# Designing a nanobody against an Alicyclobacillus KOW domain

The target is a KOW domain-containing protein from Alicyclobacillus.

Target sequence: MARHPDLPDIGSMVEVLRGRDKGLFGIVVGFDGNRFLLIADGDKRKAERPKKKNALHVRKLPYTASDVVEALKVDGKVTNARLRYAVRQFDEMRQGMTTVATEEGGARNG

Starting nanobody, numbered sequentially: QVQLQESGGGLVQAGGSLRLSCAAAGRTSSILLMGWFRQAPGKEREFVGTMFWVTGSTYYADSVKGRFIISRDNAKNTVYLQMNSLKPEDTAVYYCAAKLNPGSPGASNRYWGQGTQVTVSS

Here is the predicted structure of the unmutated complex.
Amino acid sequence: MARHPDLPDIGSMVEVLRGRDKGLFGIVVGFDGNRFLLIADGDKRKAERPKKKNALHVRKLPYTASDVVEALKVDGKVTNARLRYAVRQFDEMRQGMTTVATEEGGARNG
Amino acid sequence: QVQLQESGGGLVQAGGSLRLSCAAAGRTSSILLMGWFRQAPGKEREFVGTMFWVTGSTYYADSVKGRFIISRDNAKNTVYLQMNSLKPEDTAVYYCAAKLNPGSPGASNRYWGQGTQVTVSS
Repeated sequence: MARHPDLPDIGSMVEVLRGRDKGLFGIVVGFDGNRFLLIADGDKRKAERPKKKNALHVRKLPYTASDVVEALKVDGKVTNARLRYAVRQFDEMRQGMTTVATEEGGARNG
Repeated sequence: QVQLQESGGGLVQAGGSLRLSCAAAGRTSSILLMGWFRQAPGKEREFVGTMFWVTGSTYYADSVKGRFIISRDNAKNTVYLQMNSLKPEDTAVYYCAAKLNPGSPGASNRYWGQGTQVTVSS
């Protein structure tokens, strides 16, 4: 049986589902064959040493880092600062949605 | 190292079509993207379009969207540029380019073909 899943494309945010990195978010910056993604976040997994992950061990998230796509489609490379910014934007988007839902973080005083 | 060889350039009348080819050889297993740039006389080399090799996703400069189509032949490690509805302003030397996956040996390099002239007469 051939395994040709629809791979998350360049710039997709993914969540690692297995291993030591379980729960981490990263951005697809390359591929190794049809089964493996190269993932980076600009921090733990830097652009110069992206982490190879089996595509079945990540979850594609509904977020594409457009600035990372722009960098990769023309230059084929992306800075760690740009990757960190994209991850931060994603995290803020998620936290903003949670905060709005319970409104005004004041409900939790610490 | 990757070697790129273009073919298919020439002279064509405005409104016509032309198809360029670019074959890749060498370390092709690590190719992240292949695509096309062009350089008109007196201007900087500019992006035309690219294809991410594994997924086939394509991206184009606004000036060519809807008129130019990038396709590929995986068995031949070849990318094509189908240029339709050509305009005099499309006149340029067209260059095939490739980049390797980030983190690969040679990832800091962009690989270029020799270029092929496309001339669109009015």

Nothing here is measured in a lab: every structure is modelled, and every outcome is read from the predicted interface.

## F52W, V54I and S57I

Problem: What is the expected affinity change with F52W, V54I and S57I?

Solution: A large decrease. In the binder's CDR2, Phe52 rests against target Ile10, Leu72 and Lys73, Val54 touches Phe31, and Ser57 hydrogen-bonds to Asp9. Tryptophan may be too bulky, and Ile57 lacks serine's hydroxyl. The variant has no reliable pose, so its contacts are unknown.

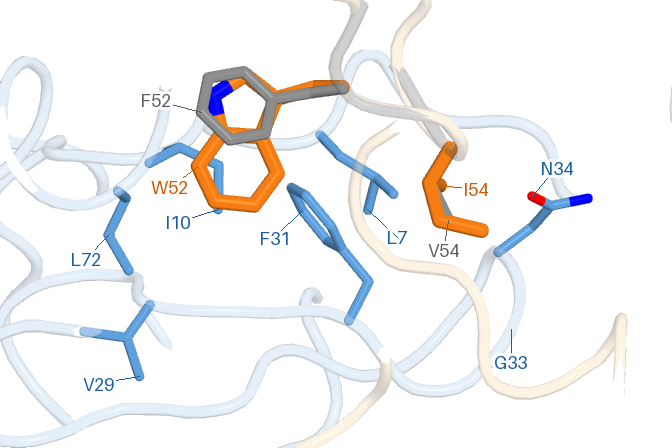
F52W and V54I overlaid on the earlier pose near target Ile10 and Phe31, with old side chains gray, new ones orange and target residues blue. The close-ups each come from a single predicted structure, whose polar contacts are dashed; only those that persist from model to model count as bonds in the text.

## L33I, T50S and P102I

Problem: What is the predicted binding outcome of L33I, T50S and P102I?

Solution: A sharp reduction. The binder's Leu33 (CDR1) and Thr50 (CDR2) both lean on target Lys73, while Pro102 (CDR3) meets Val29. Reshaping the Lys73 contacts or losing proline's rigidity could explain why the model finds no convincing complex.

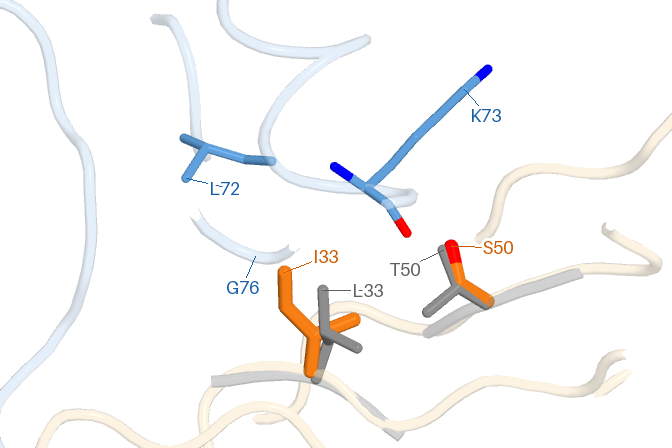
L33I and T50S overlaid on the earlier pose near target Leu72 and Lys73.

## L32G and L33R

Problem: Would L32G and L33R leave predicted binding unaffected?

Solution: No, it drops steeply, and the placement becomes uncertain. Glycine removes the binder side chain touching target Ile10 and Gly76. Arginine brings a positive charge toward target Lys73, which may repel it.

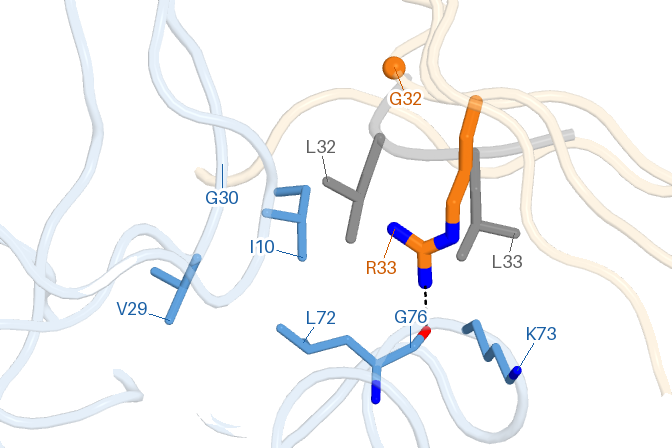
L32G and L33R near target Ile10, Lys73 and Gly76.

## F52G and Y59F

Problem: Should I expect F52G and Y59F to boost binding?

Solution: No, expect a large decline, with no dependable pose. Gly52 probably leaves a gap beside target Ile10 and Leu72. Binder Tyr59, which lies against target Val69 and Lys73, loses only its hydroxyl, but the two effects cannot be separated.

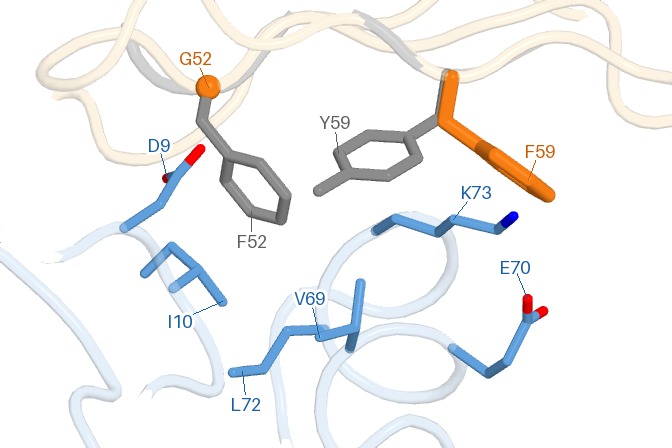
F52G and Y59F overlaid on the earlier pose near target Ile10, Val69 and Lys73.

## L33G and S57R

Problem: Do L33G and S57R reduce predicted binding?

Solution: Yes, greatly. The binder gives up the leucine touching target Lys73 and the serine bonded to Asp9. Arginine could in principle pair with Asp9, but may be too long here, and no trustworthy pose emerges.

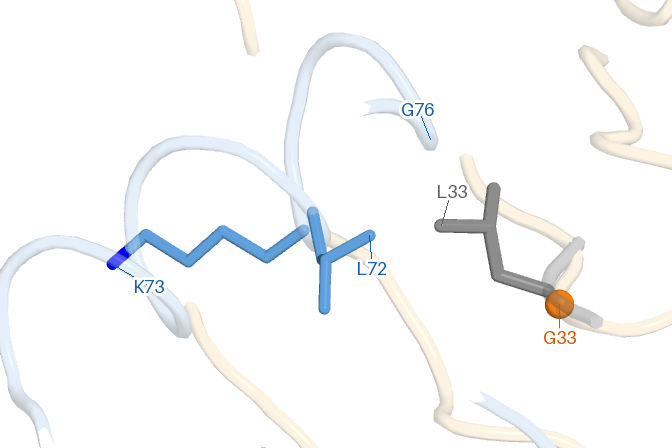
L33G overlaid on the earlier pose near target Leu72 and Lys73.

## T50E and N101V

Problem: What affinity change is expected from T50E and N101V?

Solution: A large decrease, with no settled pose. Binder Asn101 in CDR3 hydrogen-bonds to the backbone of target Phe31 and touches Leu38; valine's side chain cannot make that bond. Glu50 might complement target Lys73 in charge, yet may not fit in threonine's space.

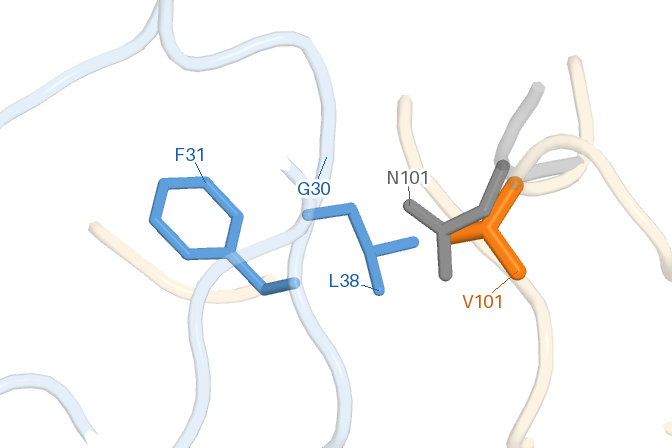
N101V overlaid on the earlier pose near target Phe31 and Leu38.

## L32G and T50N

Problem: How do L32G and T50N affect modelled binding?

Solution: They reduce it severely. The binder again loses the leucine facing target Ile10, while a polar amide replaces the threonine against Lys73. Either could weaken the packing, though the pose is too uncertain to tell.

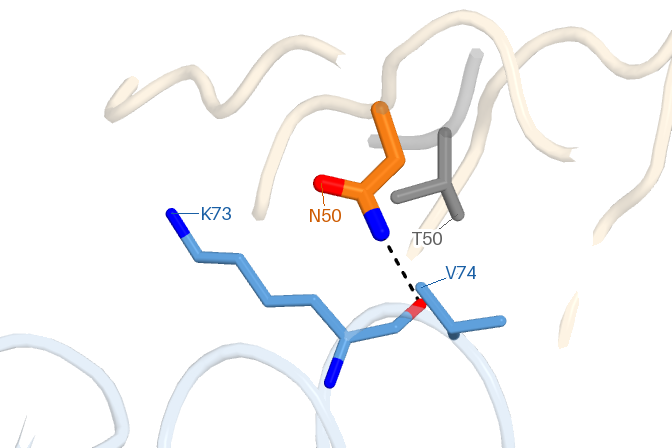
T50N near target Lys73 and Val74.

## F52M and R110Y

Problem: Is it true that F52M and R110Y leave predicted binding unchanged?

Solution: No, it falls a long way, leaving no credible pose. Binder Arg110 in CDR3 forms a salt bridge with target Asp75 and a hydrogen bond to the Val74 backbone. Tyrosine lacks that charge, and flexible Met52 may fill the space beside Ile10 poorly.

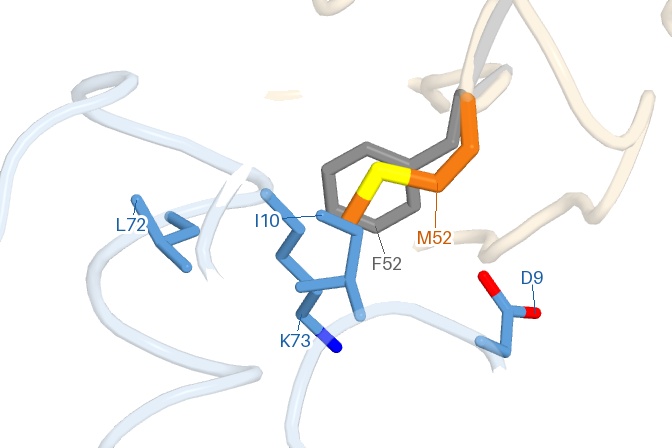
F52M overlaid on the earlier pose near target Ile10, Leu72 and Lys73.

## V54S and Y59M

Problem: Should I expect stronger binding from V54S and Y59M?

Solution: No, expect much weaker binding and an unresolved pose. Serine offers target Phe31 less nonpolar surface than valine, and methionine replaces the ring lying against target Val69 and Lys73. Both probably loosen CDR2's fit.

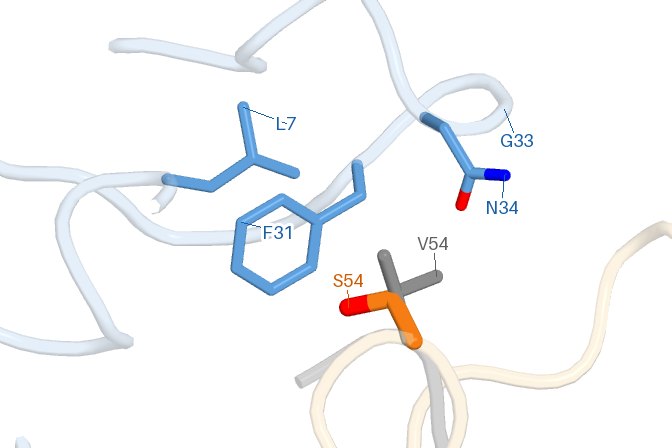
V54S overlaid on the earlier pose near target Phe31 and Gly33.

## T55K and P102N

Problem: Do T55K and P102N lower predicted binding?

Solution: Yes, heavily, and the model cannot place the binder with confidence. Binder Thr55 both hydrogen-bonds to target Asp9 and touches Phe31, a compact double role that long lysine may not manage. Asn102 also removes the proline ring from target Val29.

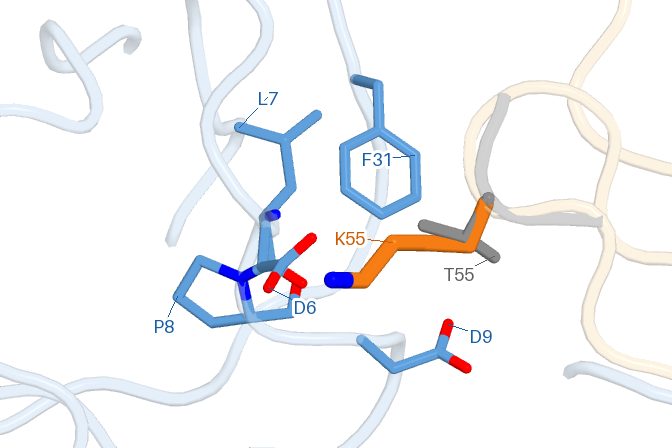
T55K overlaid on the earlier pose near target Asp9 and Phe31.

## L32Y and L33Y

Problem: What is the expected affinity change with L32Y and L33Y?

Solution: A large decrease, without a reliable pose. The two CDR1 leucines face target Ile10, Gly76 and Lys73, and two adjacent tyrosines may crowd that surface. The starting sequence remains the best design so far.

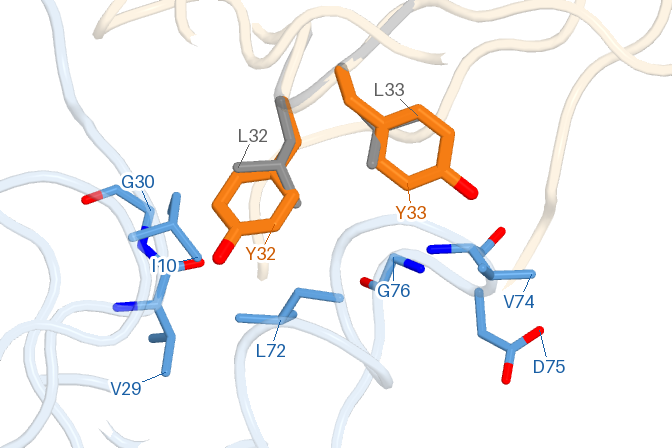
L32Y and L33Y overlaid on the earlier pose near target Ile10, Leu72 and Gly76.

## F52I and Y59R

Problem: What is the predicted binding outcome of F52I and Y59R?

Solution: A large improvement, and both mutations are carried forward. Binder Ile52 keeps target Ile10 and Lys73 and trades Leu72 for Phe31. Arg59 leaves Val69, stays against Lys73 and forms a salt bridge with Glu70 on the target's helix.

Elsewhere, binder Ser57 and the Thr58 backbone gain hydrogen bonds to Lys73, and Pro102 reaches target Pro50. Some contacts go, including binder Lys99's bond to the Asp75 backbone. Charge pairing and a reseated CDR2 plausibly share the gain.

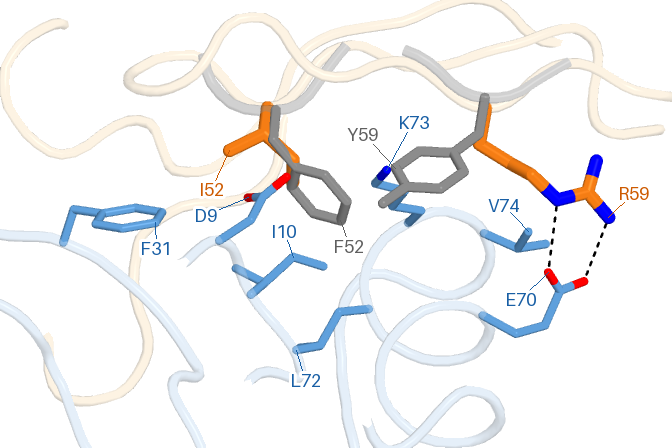
F52I and Y59R near target Ile10, Phe31, Glu70 and Lys73.

## T50V and P102G

Problem: Would T50V and P102G leave predicted binding as it is?

Solution: No, it falls far below the best design so far, with no clear pose. Binder Thr50 now hydrogen-bonds to the target Lys73 backbone, and valine has no hydroxyl to offer. Gly102 removes the ring touching target Val29 and Pro50 and may loosen CDR3.

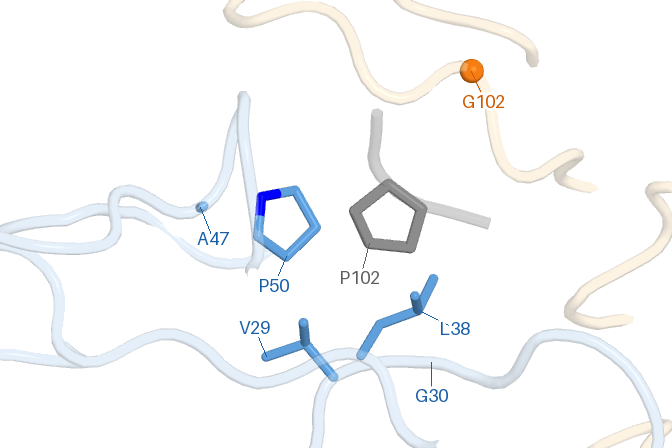
P102G overlaid on the earlier pose near target Val29 and Pro50.

## V54I, R59Y and N101Y

Problem: Should I expect V54I, R59Y and N101Y to boost binding?

Solution: No, expect a steep decline and an uncertain pose. Restoring Tyr59 forfeits the salt bridge to target Glu70, and Tyr101 replaces the small amide bonded to the target Phe31 backbone. These seem likelier causes than the extra carbon that Ile54 brings toward Phe31.

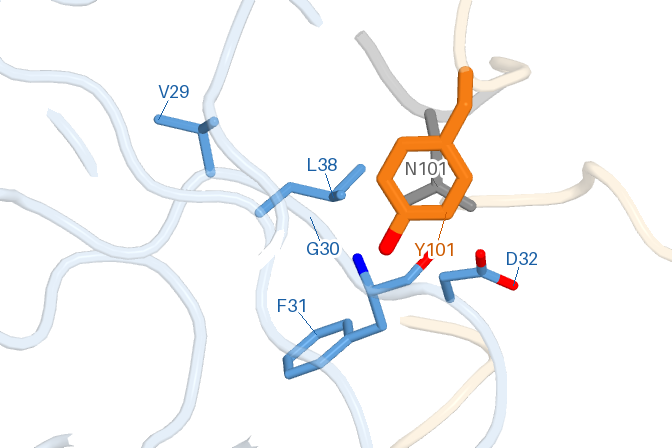
N101Y overlaid on the earlier pose near target Phe31 and Leu38.

## L33F, I52V and V54I

Problem: Do L33F, I52V and V54I reduce predicted binding?

Solution: No, they increase it, and all three join the best design so far. Binder Phe33 reaches target Ile10 and Leu72 as well as Lys73. Smaller Val52 keeps only Ile10, so the new ring may use space it frees.

Ile54 stays on target Phe31, showing that it is tolerated despite appearing in two poorer designs. Binder Leu32 gains target Gly30 and Phe31, while Thr50 trades its hydrogen bond for packing against Lys73.

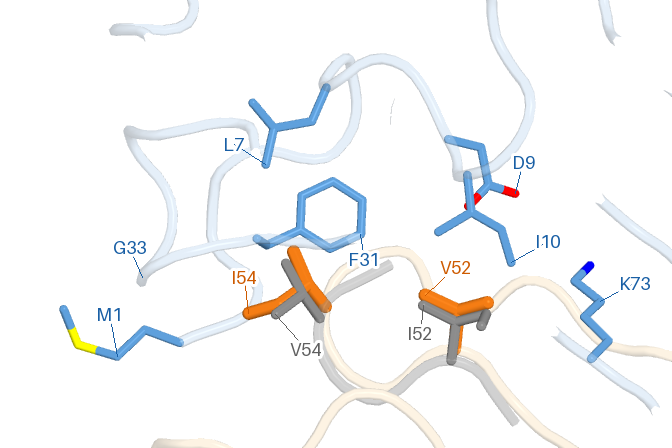
I52V and V54I near target Ile10, Phe31 and Lys73.

## F33I and R59T

Problem: What affinity change is expected from F33I and R59T?

Solution: A large decrease, with no convincing pose. Isoleucine probably cannot span target Ile10, Leu72 and Lys73 as the binder's ring does. Short, neutral threonine cannot replace Arg59's salt bridge to Glu70.

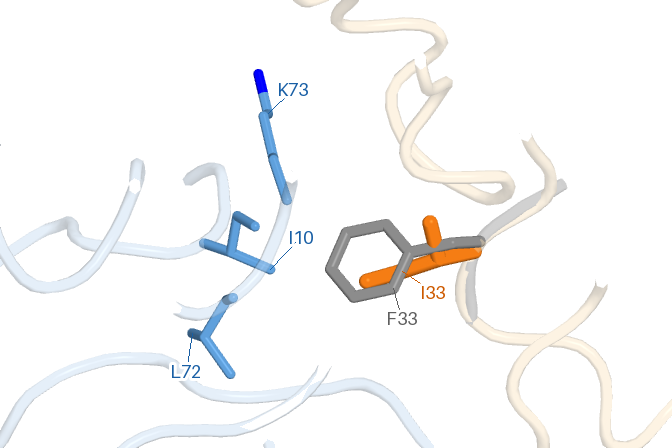
F33I overlaid on the earlier pose near target Ile10, Leu72 and Lys73.

## R59D and P102I

Problem: What happens to predicted binding with R59D and P102I?

Solution: It is greatly reduced, and the placement is unreliable. Asp59 would face target Glu70 with a like charge. Ile102 stays nonpolar but removes the rigid proline, which now touches target Val29, Leu38 and Pro50.

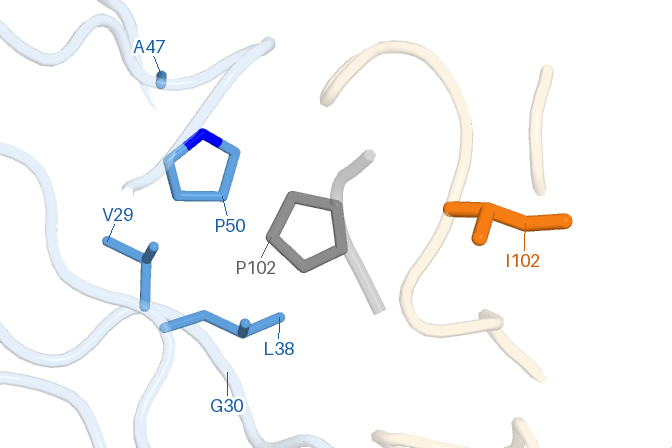
P102I overlaid on the earlier pose near target Val29, Leu38 and Pro50.

## R59Y and N101F

Problem: Is it true that R59Y and N101F leave predicted binding unaffected?

Solution: No, it drops sharply, with no dependable pose. Tyr59 again gives up the charge pair with target Glu70. Phe101 might seem suited to target Phe31 and Leu38, but its ring cannot replace asparagine's hydrogen bond to the Phe31 backbone.

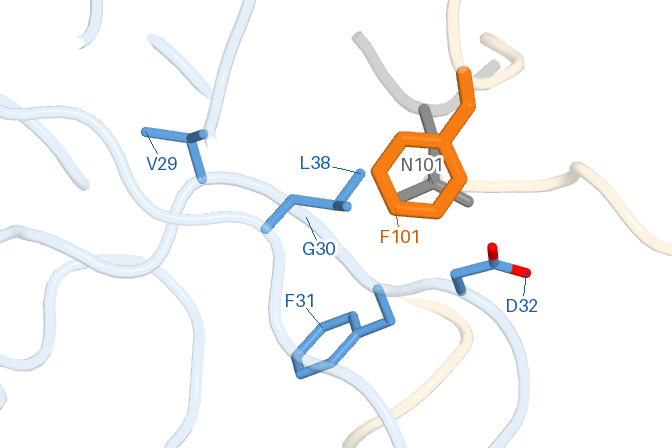
N101F overlaid on the earlier pose near target Phe31 and Leu38.

## F33N and V52I

Problem: Should I expect F33N and V52I to strengthen binding?

Solution: Yes, a boost is predicted, and both are kept. Binder Asn33 exchanges the ring's packing for a hydrogen bond to the target Leu72 backbone. Ile52 regains Phe31 and Lys73 alongside Ile10, perhaps compensating for the lost ring.

Binder Ile54 also reaches target Gly33, while Leu32 lets go of Gly30 and Phe31, and Lys99 loses a hydrogen bond to the Gly76 backbone.

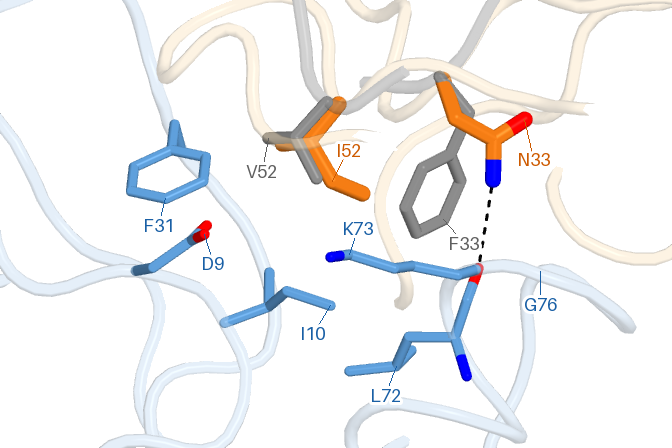
F33N and V52I near target Ile10, Phe31, Leu72 and Lys73.

## What this target wants from a binder

The best design overall carries L33N, F52I, V54I and Y59R. Its interface is confidently modelled, and it is predicted to bind far better than the start.

Final sequence: QVQLQESGGGLVQAGGSLRLSCAAAGRTSSILNMGWFRQAPGKEREFVGTMIWITGSTRYADSVKGRFIISRDNAKNTVYLQMNSLKPEDTAVYYCAAKLNPGSPGASNRYWGQGTQVTVSS

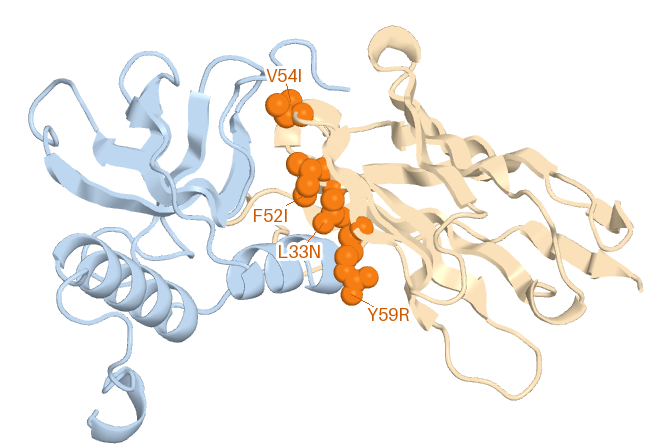
The whole final complex, with the target pale blue, the binder pale orange and side chains that differ from the start as orange spheres.

The predictions favor a binder whose CDR2 links the target's Ile10 and Phe31 to its helix around Lys73. That means branched nonpolar residues at binder positions 52 and 54, small hydroxyl residues at 55 and 57 for target Asp9, and arginine at 59 for Glu70. Binder positions 33 and 52 appear to work together, as phenylalanine with valine or, better, asparagine with isoleucine.

The favored designs also keep Thr50 against target Lys73 and framework Phe47 against Val74. In CDR3, Asn101 bonds to the target Phe31 backbone, Pro102 touches Val29, and Arg110 bonds to the backbone of Val74 and Asp75.

The predictions argue against glycine at contact positions, tryptophan at 52, paired tyrosines at 32 and 33, nonpolar or aromatic residues at 101, and like charges facing target Lys73 or Glu70. Because every design changes several residues together, these preferences are inferences from combinations.